# An Antibody on a RelE/ParE-Family Toxin: A Study of One Interface

Near the start of this toxin's chain, a single tyrosine lies where the two halves of the antibody meet, and both the heavy and the light chain reach it. Around it are a strand with oily side chains and a helix that carries neighbouring glutamates. The target is a type II toxin-antitoxin system toxin of the RelE/ParE family, proteins normally held in check by a partner antitoxin. The structures and outcomes below are all computer predictions; none was measured.

Target toxin: MDEQFQYVTVVETRTFLSDVSRTMTEADREEFVTFIAANPQRGDLIPGTGGIRKIRWGIKGQGKSGGLRVIYYYHSERMPLFLLTAYGKSAKSDLAESEKVVMSRLVQELKDQFLR

Starting antibody, heavy then light variable domain: VH: QVQLQQSDAELVKPGASVKISCKASGYSILISPMHWAKQKPEQGLEWIGYIFAFDGSIKYNEKFKGKATLTADKSSSTAYMQLNSLTSEDSAVYFCKRQNGAHWGQGTTLTVSS VL: DIQMTQSPASLSVSVGETVTITCRASENKYILLAWYQQKQGKSPQLLVYATDSLEDGVPSRFSGSGSGTQYSLKINSLQSEDFGSYYCQHQKYYRETFGGGTRLEIK

Co-folded model of the target and the binder:
């Protein structure tokens, strides 16, 4: 049975904040955080990562094709949703395999901290 | 079975301070922010602020800056709210609640009487 | 700040009637809205979260709806145990705002 948590706590990691520092205002981040907190499973699962998701997010004033890709992890109400990193569409299309490995290890560390 | 257990009712004199506790069981305060609300007799609910023990973040309603101080003890999974410089306007029931709203403490009645 | 204007402030109705309580947000921003029931001397209890999702254990005669600036809680076929106070709550990630409340009295 999926444990549907209807409103999750969101943690903005230091890497995520650095990645969006020049593209998102505080108000932009609040809007995104509010959205993903209510829609934790909206992003697409990234294969081979143990549950990491990618979601596309439009930034007001940048046109419809100029948005961000936000990478995050959501498990259940038993731990926060973690915003892991973000990148622009023009910067790259997908995570490199080495990045997926690093993020999968980070996710496992987070799970060990909260789900023990 | 998530439960939020608050400390007992307080009767205090004006000018004093009080510290209200909210102990979480069935989950850890590390996974969700703890919010606090005030309800004066026969009045509505007023949001005071939150504390998130995981990252130490705290936010206050401007009306309560300087009046309320939020702290938390990670090891006991307990949140605290201290109210300073008490006046009769602070007489109310105070609630802690989990951010998702599904769990509230039972309330702590504060009576400030001269 | 977003203000939530809740109406009516009080309402006296008979068992079996259908009741609608409304909340109006002062701004059309993306918000999460919850509804609570509070019995005298008790803490609030969640009825509806995320505007229209019913909390587990809440009778199906309760329903929430709304978007933009207008939100409603509907109680079909009112029961005697439904008397008490009702509050809406807006939650933006870092801030909560409660409506002024509605006291529901059963004749």
């Amino acid at each position: 049975m999926d444990e549907q948590f209807q409103y999750v706590t969101v943690v903005e990691t230091r890497t995520f904040l650095s990645d969006v520092s020049r593209t998102m205002t505080e108000a932009d981040r609040e809007e995104f955080v509010t959205f993903i907190a209510a829609n934790p499973q909206r992003g697409d699962l990234i294969p081979g990562t143990g549950g990491i998701r990618k979601i596309r997010w439009g930034i007001k004033g940048q046109g419809k094709s100029g948005g961000l890709r936000v990478i995050y992890y959501y498990h259940s109400e038993r731990m926060p949703l973690f915003l892991l990193t973000a990148y622009g569409k023009s910067a790259k299309s997908d995570l490199a395999e080495s990045e997926k490995v690093v993020m999968s290890r980070l996710v496992q560390e987070l799970k060990d901290q909260f789900l023990r | 079975q998530v439960q939020l257990q608050q400390s007992d009712a307080e009767l205090v004199k004006p000018g004093a301070s009080v510290k209200i506790s909210c102990k979480a069981s069935g989950y850890s305060i590390l996974i969700s922010p703890m919010h606090w609300a005030k309800q004066k007799p026969e009045q509505g609910l007023e949001w005071i602020g939150y504390i998130f023990a995981f990252d130490g973040s705290i936010k206050y309603n401007e009306k309560f800056k300087g009046k309320a101080t939020l702290t938390a003890d990670k090891s006991s999974s307990t949140a605290y709210m201290q109210l300073n410089s008490l006046t009769s306007e602070d007489s109310a029931v105070y609630f802690c609640k989990r951010q998702n709203g599904a769990h509230w403490g039972q309330g702590t009645t504060l009576t400030v009487s001269s | 700040d977003i203000q939530m204007t809740q109406s009516p402030a009080s309402l006296s109705v008979s068992v079996g009637e259908t009741v609608t309580i409304t909340c109006r947000a002062s701004e059309n921003k993306y918000i999460l809205l919850a509804w609570y029931q509070q019995k005298q001397g008790k803490s609030p209890q969640l009825l509806v979260y995320a505007t229209d999702s019913l909390e587990d254990g809440v009778p199906s005669r309760f329903s929430g709806s709304g978007s933009g600036t207008q939100y409603s809680l509907k109680i079909n076929s009112l029961q005697s145990e439904d008397f008490g106070s009702y509050y809406c709550q807006h939650q933006k990630y870092y801030r909560e705002t409660f409506g002024g409340g509605t006291r529901l009295e059963i004749k």

Residues are numbered sequentially along each chain, not by an antibody scheme. The tyrosine is Tyr7. In the starting model, heavy Phe52 and Phe54 covered the toxin's Thr9, Val11, Phe82 and Phe114, while the light chain lay along the helix that includes Glu30, Glu31 and Thr34. Each design was built on the parent sequence, the best so far, and its replacements were kept only if it was predicted to bind better.

## Around Tyr7

The first design was heavy Q99W/light Q91M. Heavy Gln99, in CDR-H3, rested on the toxin's Tyr7; light Gln91, in CDR-L3, touched the same tyrosine and hydrogen-bonded to it. Predicted binding held about steady versus the parent sequence, so neither replacement was kept. Trp99 covered Tyr7 and reached Ala37, and Met91 stayed on Tyr7 without the hydrogen bond. Added aromatic surface may have offset lost polar contacts, among them a salt bridge from light Lys92 to the toxin's Glu30.

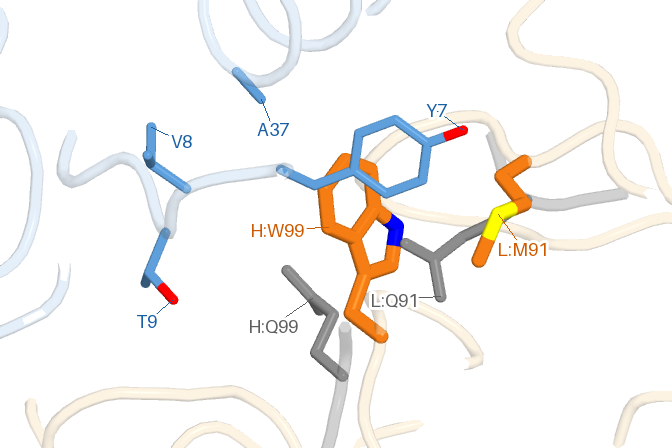
Heavy Q99W and light Q91M, with the old side chains in gray, the new ones in orange and the toxin's Tyr7, Val8, Thr9 and Ala37 in blue. Throughout, dashed lines are the polar contacts of just the one model drawn; the text counts only contacts that most of the models share.

Next came heavy N100L/light Y93M. Heavy Asn100 only grazed Tyr7. Light Tyr93 lay against the toxin's Val33, and its backbone hydrogen-bonded to Thr34. The pair was expected to weaken the complex with the toxin. Leu100 settled more fully on Tyr7, but Met93 kept only a glancing touch on Thr34. The loss of tyrosine's contacts at 93 is a plausible cause, though the two changes cannot be separated.

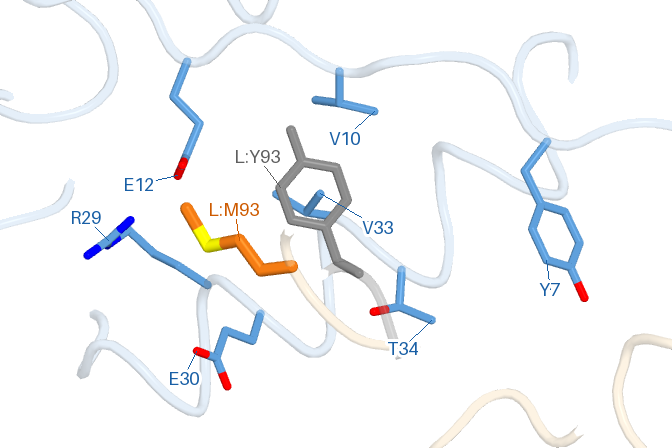
Light Y93M beside the toxin's Tyr7, Val10, Glu12, Arg29, Glu30, Val33 and Thr34.

## The light chain against the helix

Light L32R/Y93I/Y94D changed three light-chain positions. Leu32, in CDR-L1, touched the toxin's Tyr7, Thr34 and Ala38; Tyr93 held Val33 and Thr34 as before; Tyr94 had no lasting contact. The variant was predicted to lose affinity, and by a wide margin. The model could not place it firmly enough for new contacts to be read. Arginine is longer than leucine and charged, which may suit the space beside Tyr7 and Ala38 poorly.

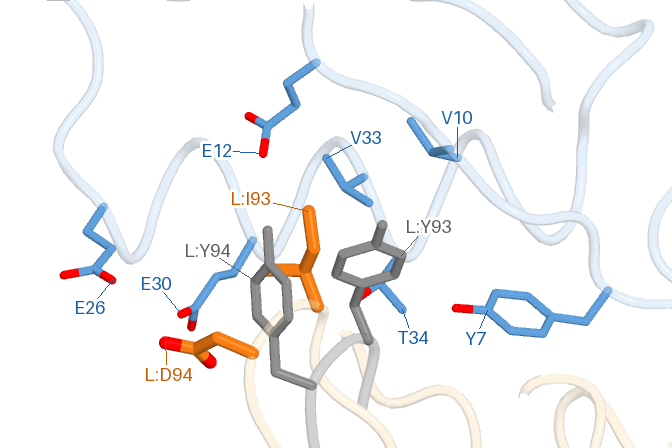
Light Y93I and Y94D near the toxin's Tyr7, Val10, Glu12, Glu26, Glu30, Val33 and Thr34.

Heavy F54M/light Y93R paired the two chains. Heavy Phe54, in CDR-H2, sat among the toxin's Val11, Phe82 and Phe114, and light Tyr93 was again the residue at Val33 and Thr34. Set against the parent sequence, the design's predicted binding was far inferior, with no trustworthy placement. Both replacements remove an aromatic ring, which may be the common cause.

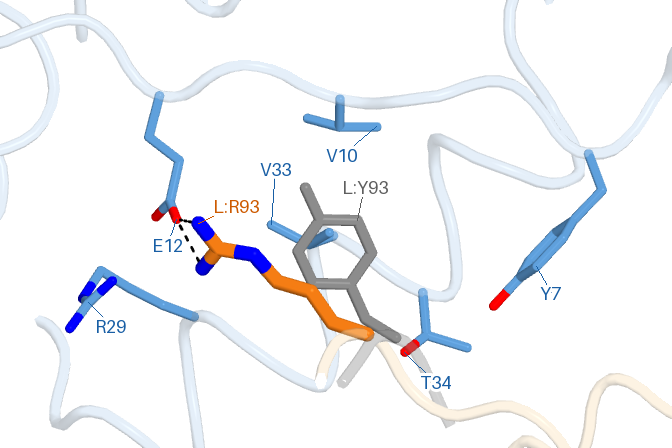
Light Y93R with the toxin's Tyr7, Val10, Glu12, Arg29, Val33 and Thr34.

Heavy Q99N/light Y94N returned to two earlier positions. Gln99 lay on the toxin's Tyr7, and Tyr94 had no steady partner. In this variant, recognition of the toxin was predicted to be better, and both replacements were carried into a new parent sequence. Asn99 merely brushed Tyr7 and Thr9, Asn94 still found no steady contact, and light Tyr49 now met Tyr7. These modest shifts do not really explain the gain. Asparagine is smaller than either residue it replaced, and relief of crowding is only a possibility.

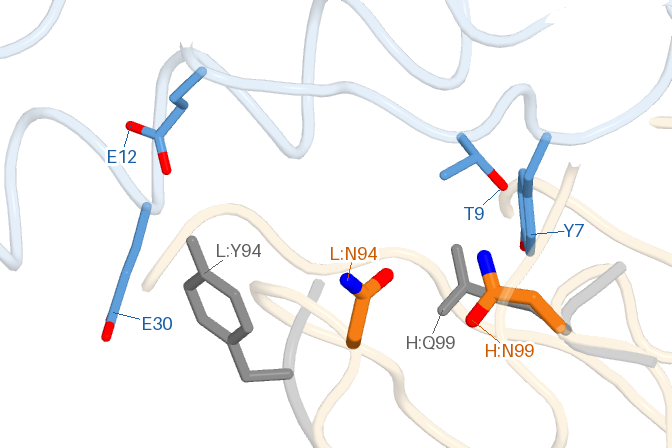
Heavy Q99N and light Y94N near the toxin's Tyr7, Thr9, Glu12 and Glu30.

## The oily patch under the heavy chain

In the new parent, light Tyr93 hydrogen-bonded to the toxin's Glu12 and also touched Glu30 and Val33. Heavy L30Y/heavy F54H/light Y93F altered it together with Phe54, which still lay on Val11, Phe82 and Phe114, and with Leu30, which grazed Pro80 and Phe114. Binding was predicted to deteriorate greatly versus the parent sequence. The antibody was modelled in a different pose, with His54 on the toxin's Leu45 and Phe93 among Phe5, Gln6, Tyr7 and Ala38. Phenylalanine lacks tyrosine's hydroxyl, so its side chain could not replace the bond to Glu12; that may have contributed.

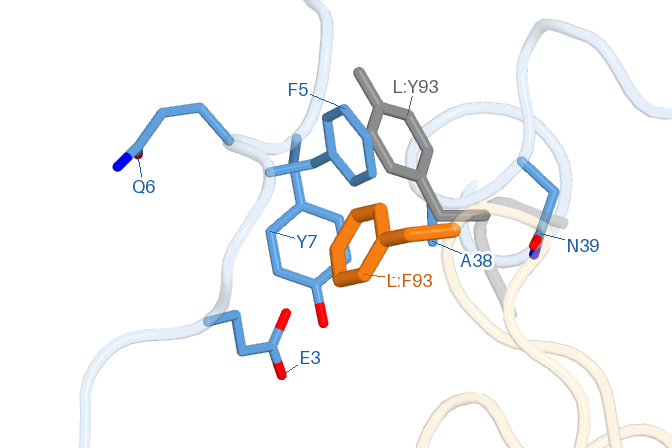
Light Y93F near the toxin's Glu3, Phe5, Gln6, Tyr7, Ala38 and Asn39, with the old antibody laid onto the new pose.

Heavy L30R/heavy I31L/light Y30E followed. Heavy Leu30 skimmed the toxin's Pro80 and Phe114, heavy Ile31 lay on Arg78, Met79 and Phe114, and light Tyr30 covered Thr34 and Phe35. The combination was expected to weaken the complex severely, and no dependable contacts emerged. The light-chain glutamate brings negative charge towards a helix already rich in acids, a likely source of repulsion.

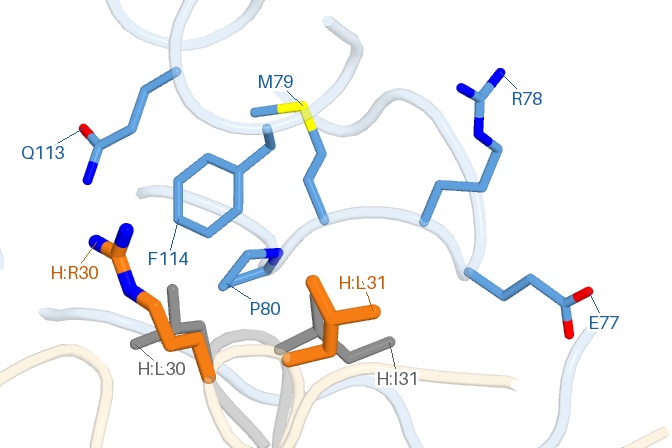
Heavy L30R and I31L near the toxin's Glu77, Arg78, Met79, Pro80, Gln113 and Phe114, with the variant laid onto the earlier pose.

Heavy I31L/light L32I exchanged two closely related side chains. Ile31 held the same three toxin residues as before, and light Leu32 now touched Tyr7 and Thr34. This variant, too, was predicted to lose much affinity, and its placement was too uncertain to interpret. Leucine and isoleucine match in size and oiliness and differ only in branching, so shape may matter at one or both positions.

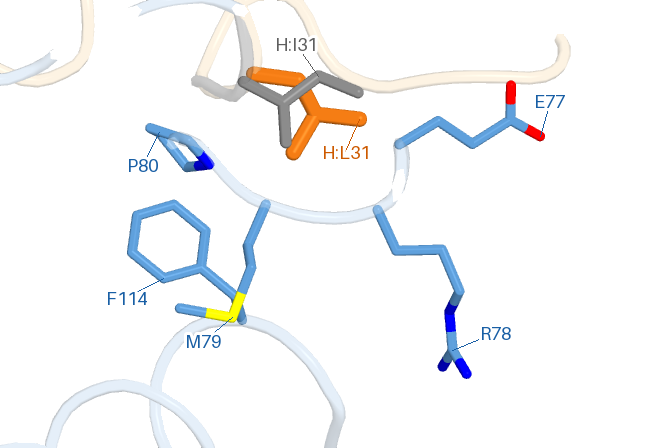
Heavy I31L near the toxin's Glu77, Arg78, Met79, Pro80 and Phe114, with the variant laid onto the earlier pose.

## The centre of the interface

Light L32I/Y93G worked on neighbouring parts of the light chain. Leu32 contacted the toxin's Tyr7 and Thr34, while Tyr93 bonded to Glu12 and rested on Glu30 and Val33. Compared with the parent sequence, predicted binding was much inferior, and the model settled on no clear arrangement. Glycine has no side chain with which to make tyrosine's contacts, the simplest explanation on offer.

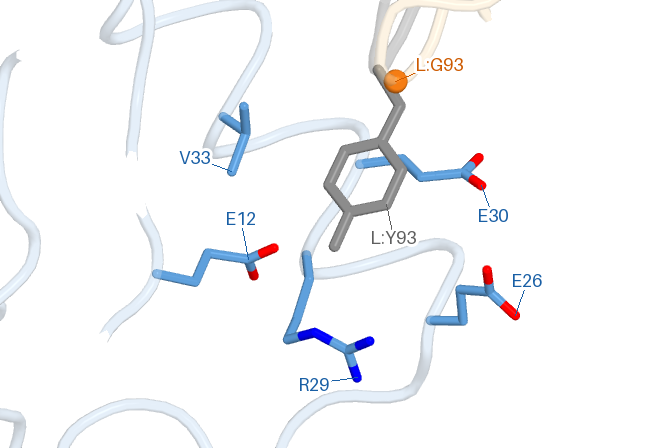
Light Y93G near the toxin's Glu12, Glu26, Arg29, Glu30 and Val33, with the variant laid onto the earlier pose.

Heavy R98V/N100G changed CDR-H3 alone. Arg98 just reached the toxin's Glu77, and Asn100 lay on Tyr7. Recognition was predicted to be far poorer, again without a reliable pose. Valine carries no charge to attract Glu77, and glycine leaves little to cover Tyr7; either loss could have mattered.

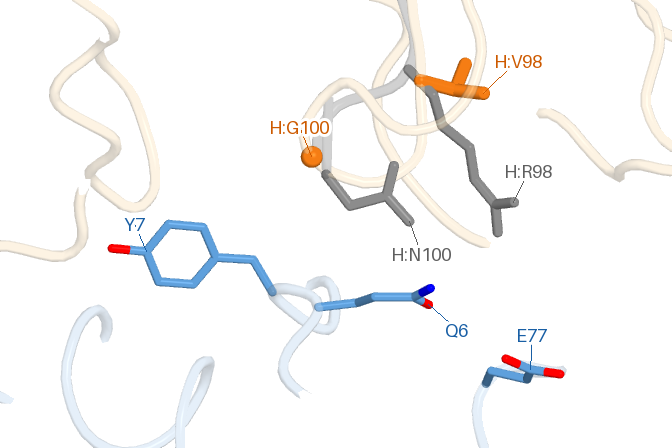
Heavy R98V and N100G near the toxin's Gln6, Tyr7 and Glu77.

Heavy F52P/heavy N100L/light L32Y touched three loops. Phe52 covered the toxin's Thr9 and Val11, Asn100 lay on Tyr7, and light Leu32 met Tyr7 and Thr34. Binding was predicted to worsen markedly versus the parent sequence, and the modelled complex was not well defined. Proline lacks the aromatic ring of phenylalanine and stiffens the chain, so CDR-H2 may have lost its hold on the strand.

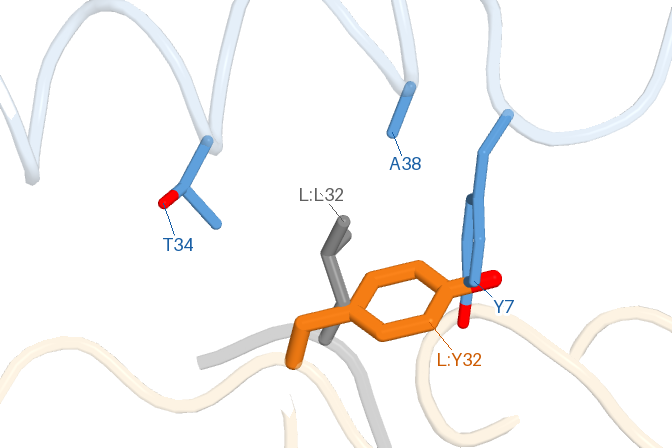
Light L32Y near the toxin's Tyr7, Thr34 and Ala38, with the variant laid onto the earlier pose.

Heavy F54V/light Y93E came next. Phe54 filled the space by the toxin's Val11, Phe82 and Phe114; Tyr93 sat beside Glu12, Glu30 and Val33. The design was expected to weaken the complex badly, and its contacts could not be resolved. A glutamate placed close to two of the toxin's own glutamates would probably be repelled.

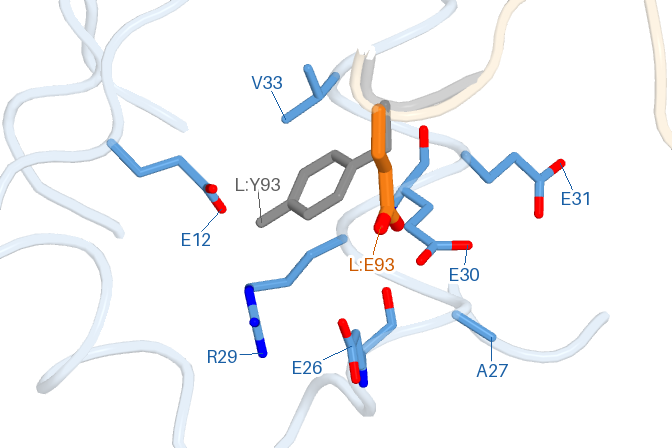
Light Y93E near the toxin's Glu12, Glu26, Ala27, Arg29, Glu30, Glu31 and Val33, with the variant laid onto the earlier pose.

## The rim and the loops behind it

Heavy L30F/heavy R98A/light Y30H combined two lightly engaged heavy residues, Leu30 at the toxin's Pro80 and Phe114 and Arg98 at Glu77, with light Tyr30, which lay on Thr34 and Phe35. The variant was predicted to lose affinity. The pose shifted: light His30 moved to Phe5 and Gln6 and made a backbone hydrogen bond with Tyr7, while Phe30 and Ala98 had no lasting contact. Alanine cannot offer Glu77 a positive charge, which may be part of the loss.

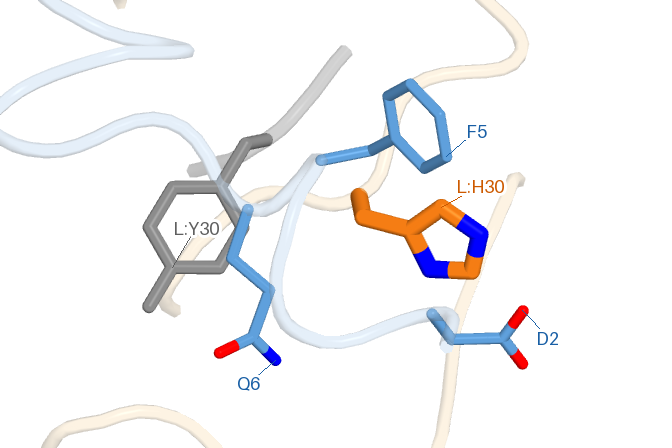
Light Y30H near the toxin's Asp2, Phe5 and Gln6, with the old antibody laid onto the new pose.

Heavy R98Y/light K92W/light Y93W brought in large aromatic groups. Arg98 grazed the toxin's Glu77, Lys92 lay on Glu30, and Tyr93 contacted Glu12, Glu30 and Val33. Judged against the parent sequence, predicted binding was far inferior, with no settled placement. Two adjacent tryptophans, both bulky, may simply have been too much for the space.

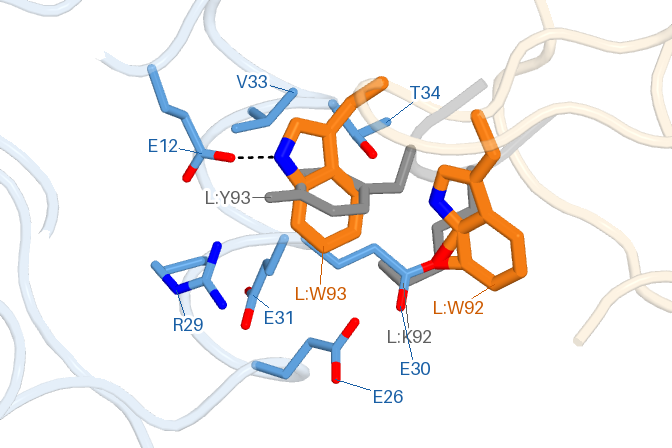
Light K92W and Y93W near the toxin's Glu12, Glu26, Arg29, Glu30, Glu31, Val33 and Thr34.

Heavy N99I/heavy N100T/light L32T returned to the surroundings of Tyr7. Asn99 brushed the toxin's Tyr7 and Thr9, Asn100 rested on Tyr7, and Leu32 covered Tyr7 and Thr34. Recognition was predicted to be much poorer, and the model offered no firm contacts. Threonine is shorter and more polar than leucine, so position 32 may have lost oily contact.

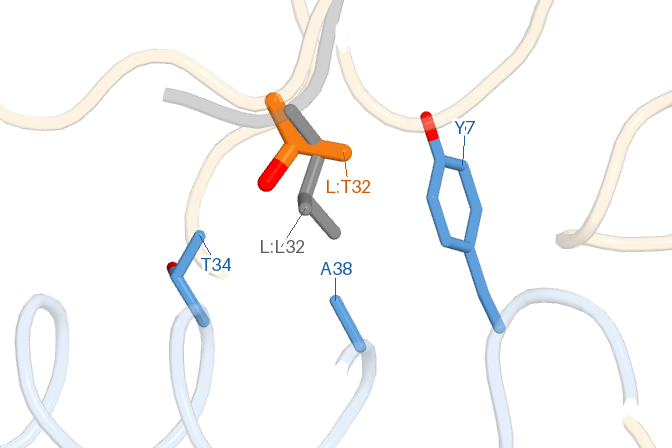
Light L32T near the toxin's Tyr7, Thr34 and Ala38, with the variant laid onto the earlier pose.

Heavy S32T/heavy F54T/light A50N mixed slight contacts with a broad one. Ser32 grazed the toxin's Thr9, light Ala50 grazed Tyr7, and Phe54 lay across Val11, Phe82 and Phe114. A steep fall in binding was predicted relative to the parent sequence, and the pose was left unresolved. Threonine is too small and polar to fill phenylalanine's place, the likeliest weak point.

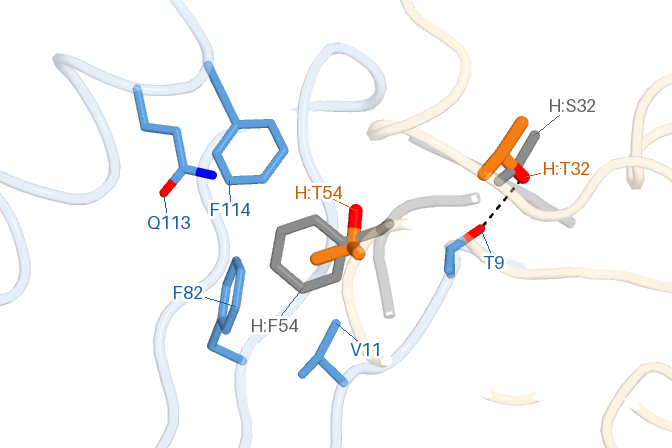
Heavy S32T and F54T near the toxin's Thr9, Val11, Phe82, Gln113 and Phe114.

## Both chains, from strand to acidic helix

Heavy F54Q/heavy R98P/light Y93F revisited three positions: Phe54 on the toxin's Val11, Phe82 and Phe114, Arg98 near Glu77, and Tyr93 at Glu12, Glu30 and Val33. It was expected to weaken the complex greatly, and again no contacts could be trusted. Glutamine's polar side chain is a poor match for an oily, aromatic setting, though the other two changes may have contributed.

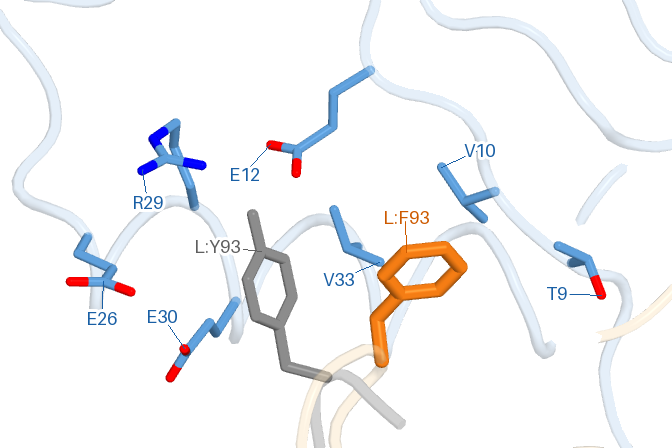
Light Y93F near the toxin's Thr9, Val10, Glu12, Glu26, Arg29, Glu30 and Val33.

Heavy S32Q/light K29R/light K92L addressed the edges. Ser32 grazed the toxin's Thr9, light Lys29 had no steady contact, and Lys92 lay on Glu30. This variant was predicted to gain a great deal of affinity, and all three replacements were kept. Arg29 formed salt bridges with the toxin's Glu30 and Glu31, and its side chain hydrogen-bonded to the backbone of Ala27. Leu92 touched Glu30, Glu31 and Thr34, whereas Gln32 still only grazed Thr9. The new charge pairing is the most visible likely reason, but the three changes were not tested apart.

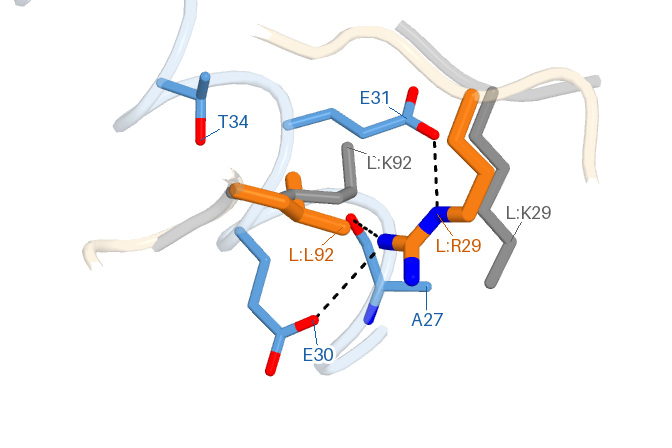
Light K29R and K92L near the toxin's Ala27, Glu30, Glu31 and Thr34.

## The finished complex

That last variant was the best overall, and its binding was predicted to be far better than that of the starting antibody. It carries heavy S32Q/Q99N and light K29R/K92L/Y94N.

Final antibody: VH: QVQLQQSDAELVKPGASVKISCKASGYSILIQPMHWAKQKPEQGLEWIGYIFAFDGSIKYNEKFKGKATLTADKSSSTAYMQLNSLTSEDSAVYFCKRNNGAHWGQGTTLTVSS VL: DIQMTQSPASLSVSVGETVTITCRASENRYILLAWYQQKQGKSPQLLVYATDSLEDGVPSRFSGSGSGTQYSLKINSLQSEDFGSYYCQHQLYNRETFGGGTRLEIK

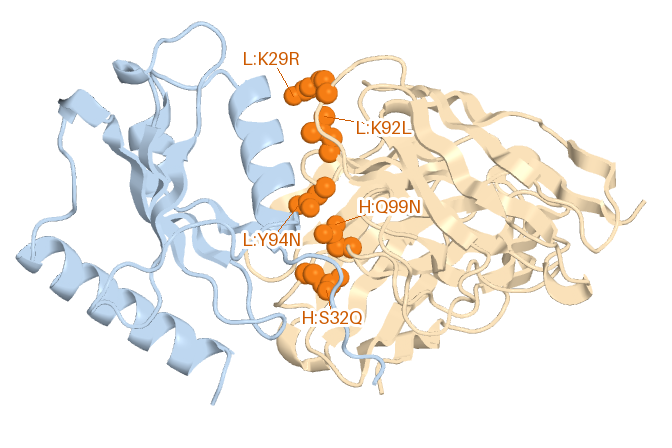
The whole final complex, with the toxin in pale blue, the antibody in pale orange and the side chains that differ from the start as orange spheres.

## What this toxin asks of a binder

The predictions favor an aromatic, oily heavy chain on the strand. Phe54 belongs against Val11, Phe82 and Phe114: methionine, histidine, valine, threonine and glutamine all appeared there in much weaker designs. Phe52 serves Thr9 and Val11, and Ile31 serves Arg78 and Phe114. Arg98 is worth keeping near Glu77, since no uncharged substitute was found in a successful design.

On the light chain, the predictions favor leucine at 32, beside Tyr7 and Thr34, and tyrosine at 93, where it can meet Glu12, Glu30, Val33 and Thr34. Every substitute at either position came in a weaker design, even isoleucine at 32 and phenylalanine at 93. Near Glu30 and Glu31, an arginine at 29 looks valuable, with leucine at 92 tolerated or helpful. Close to Tyr7, heavy position 99 accepted asparagine and, at no clear cost, tryptophan; isoleucine appeared only in a much weaker design.

What to avoid is added negative charge facing the acidic helix, polar or undersized side chains in the oily patch, and bulk forced in beside Glu30. Because replacements were always made in combination, these remain well-supported suspicions about single positions, not proofs.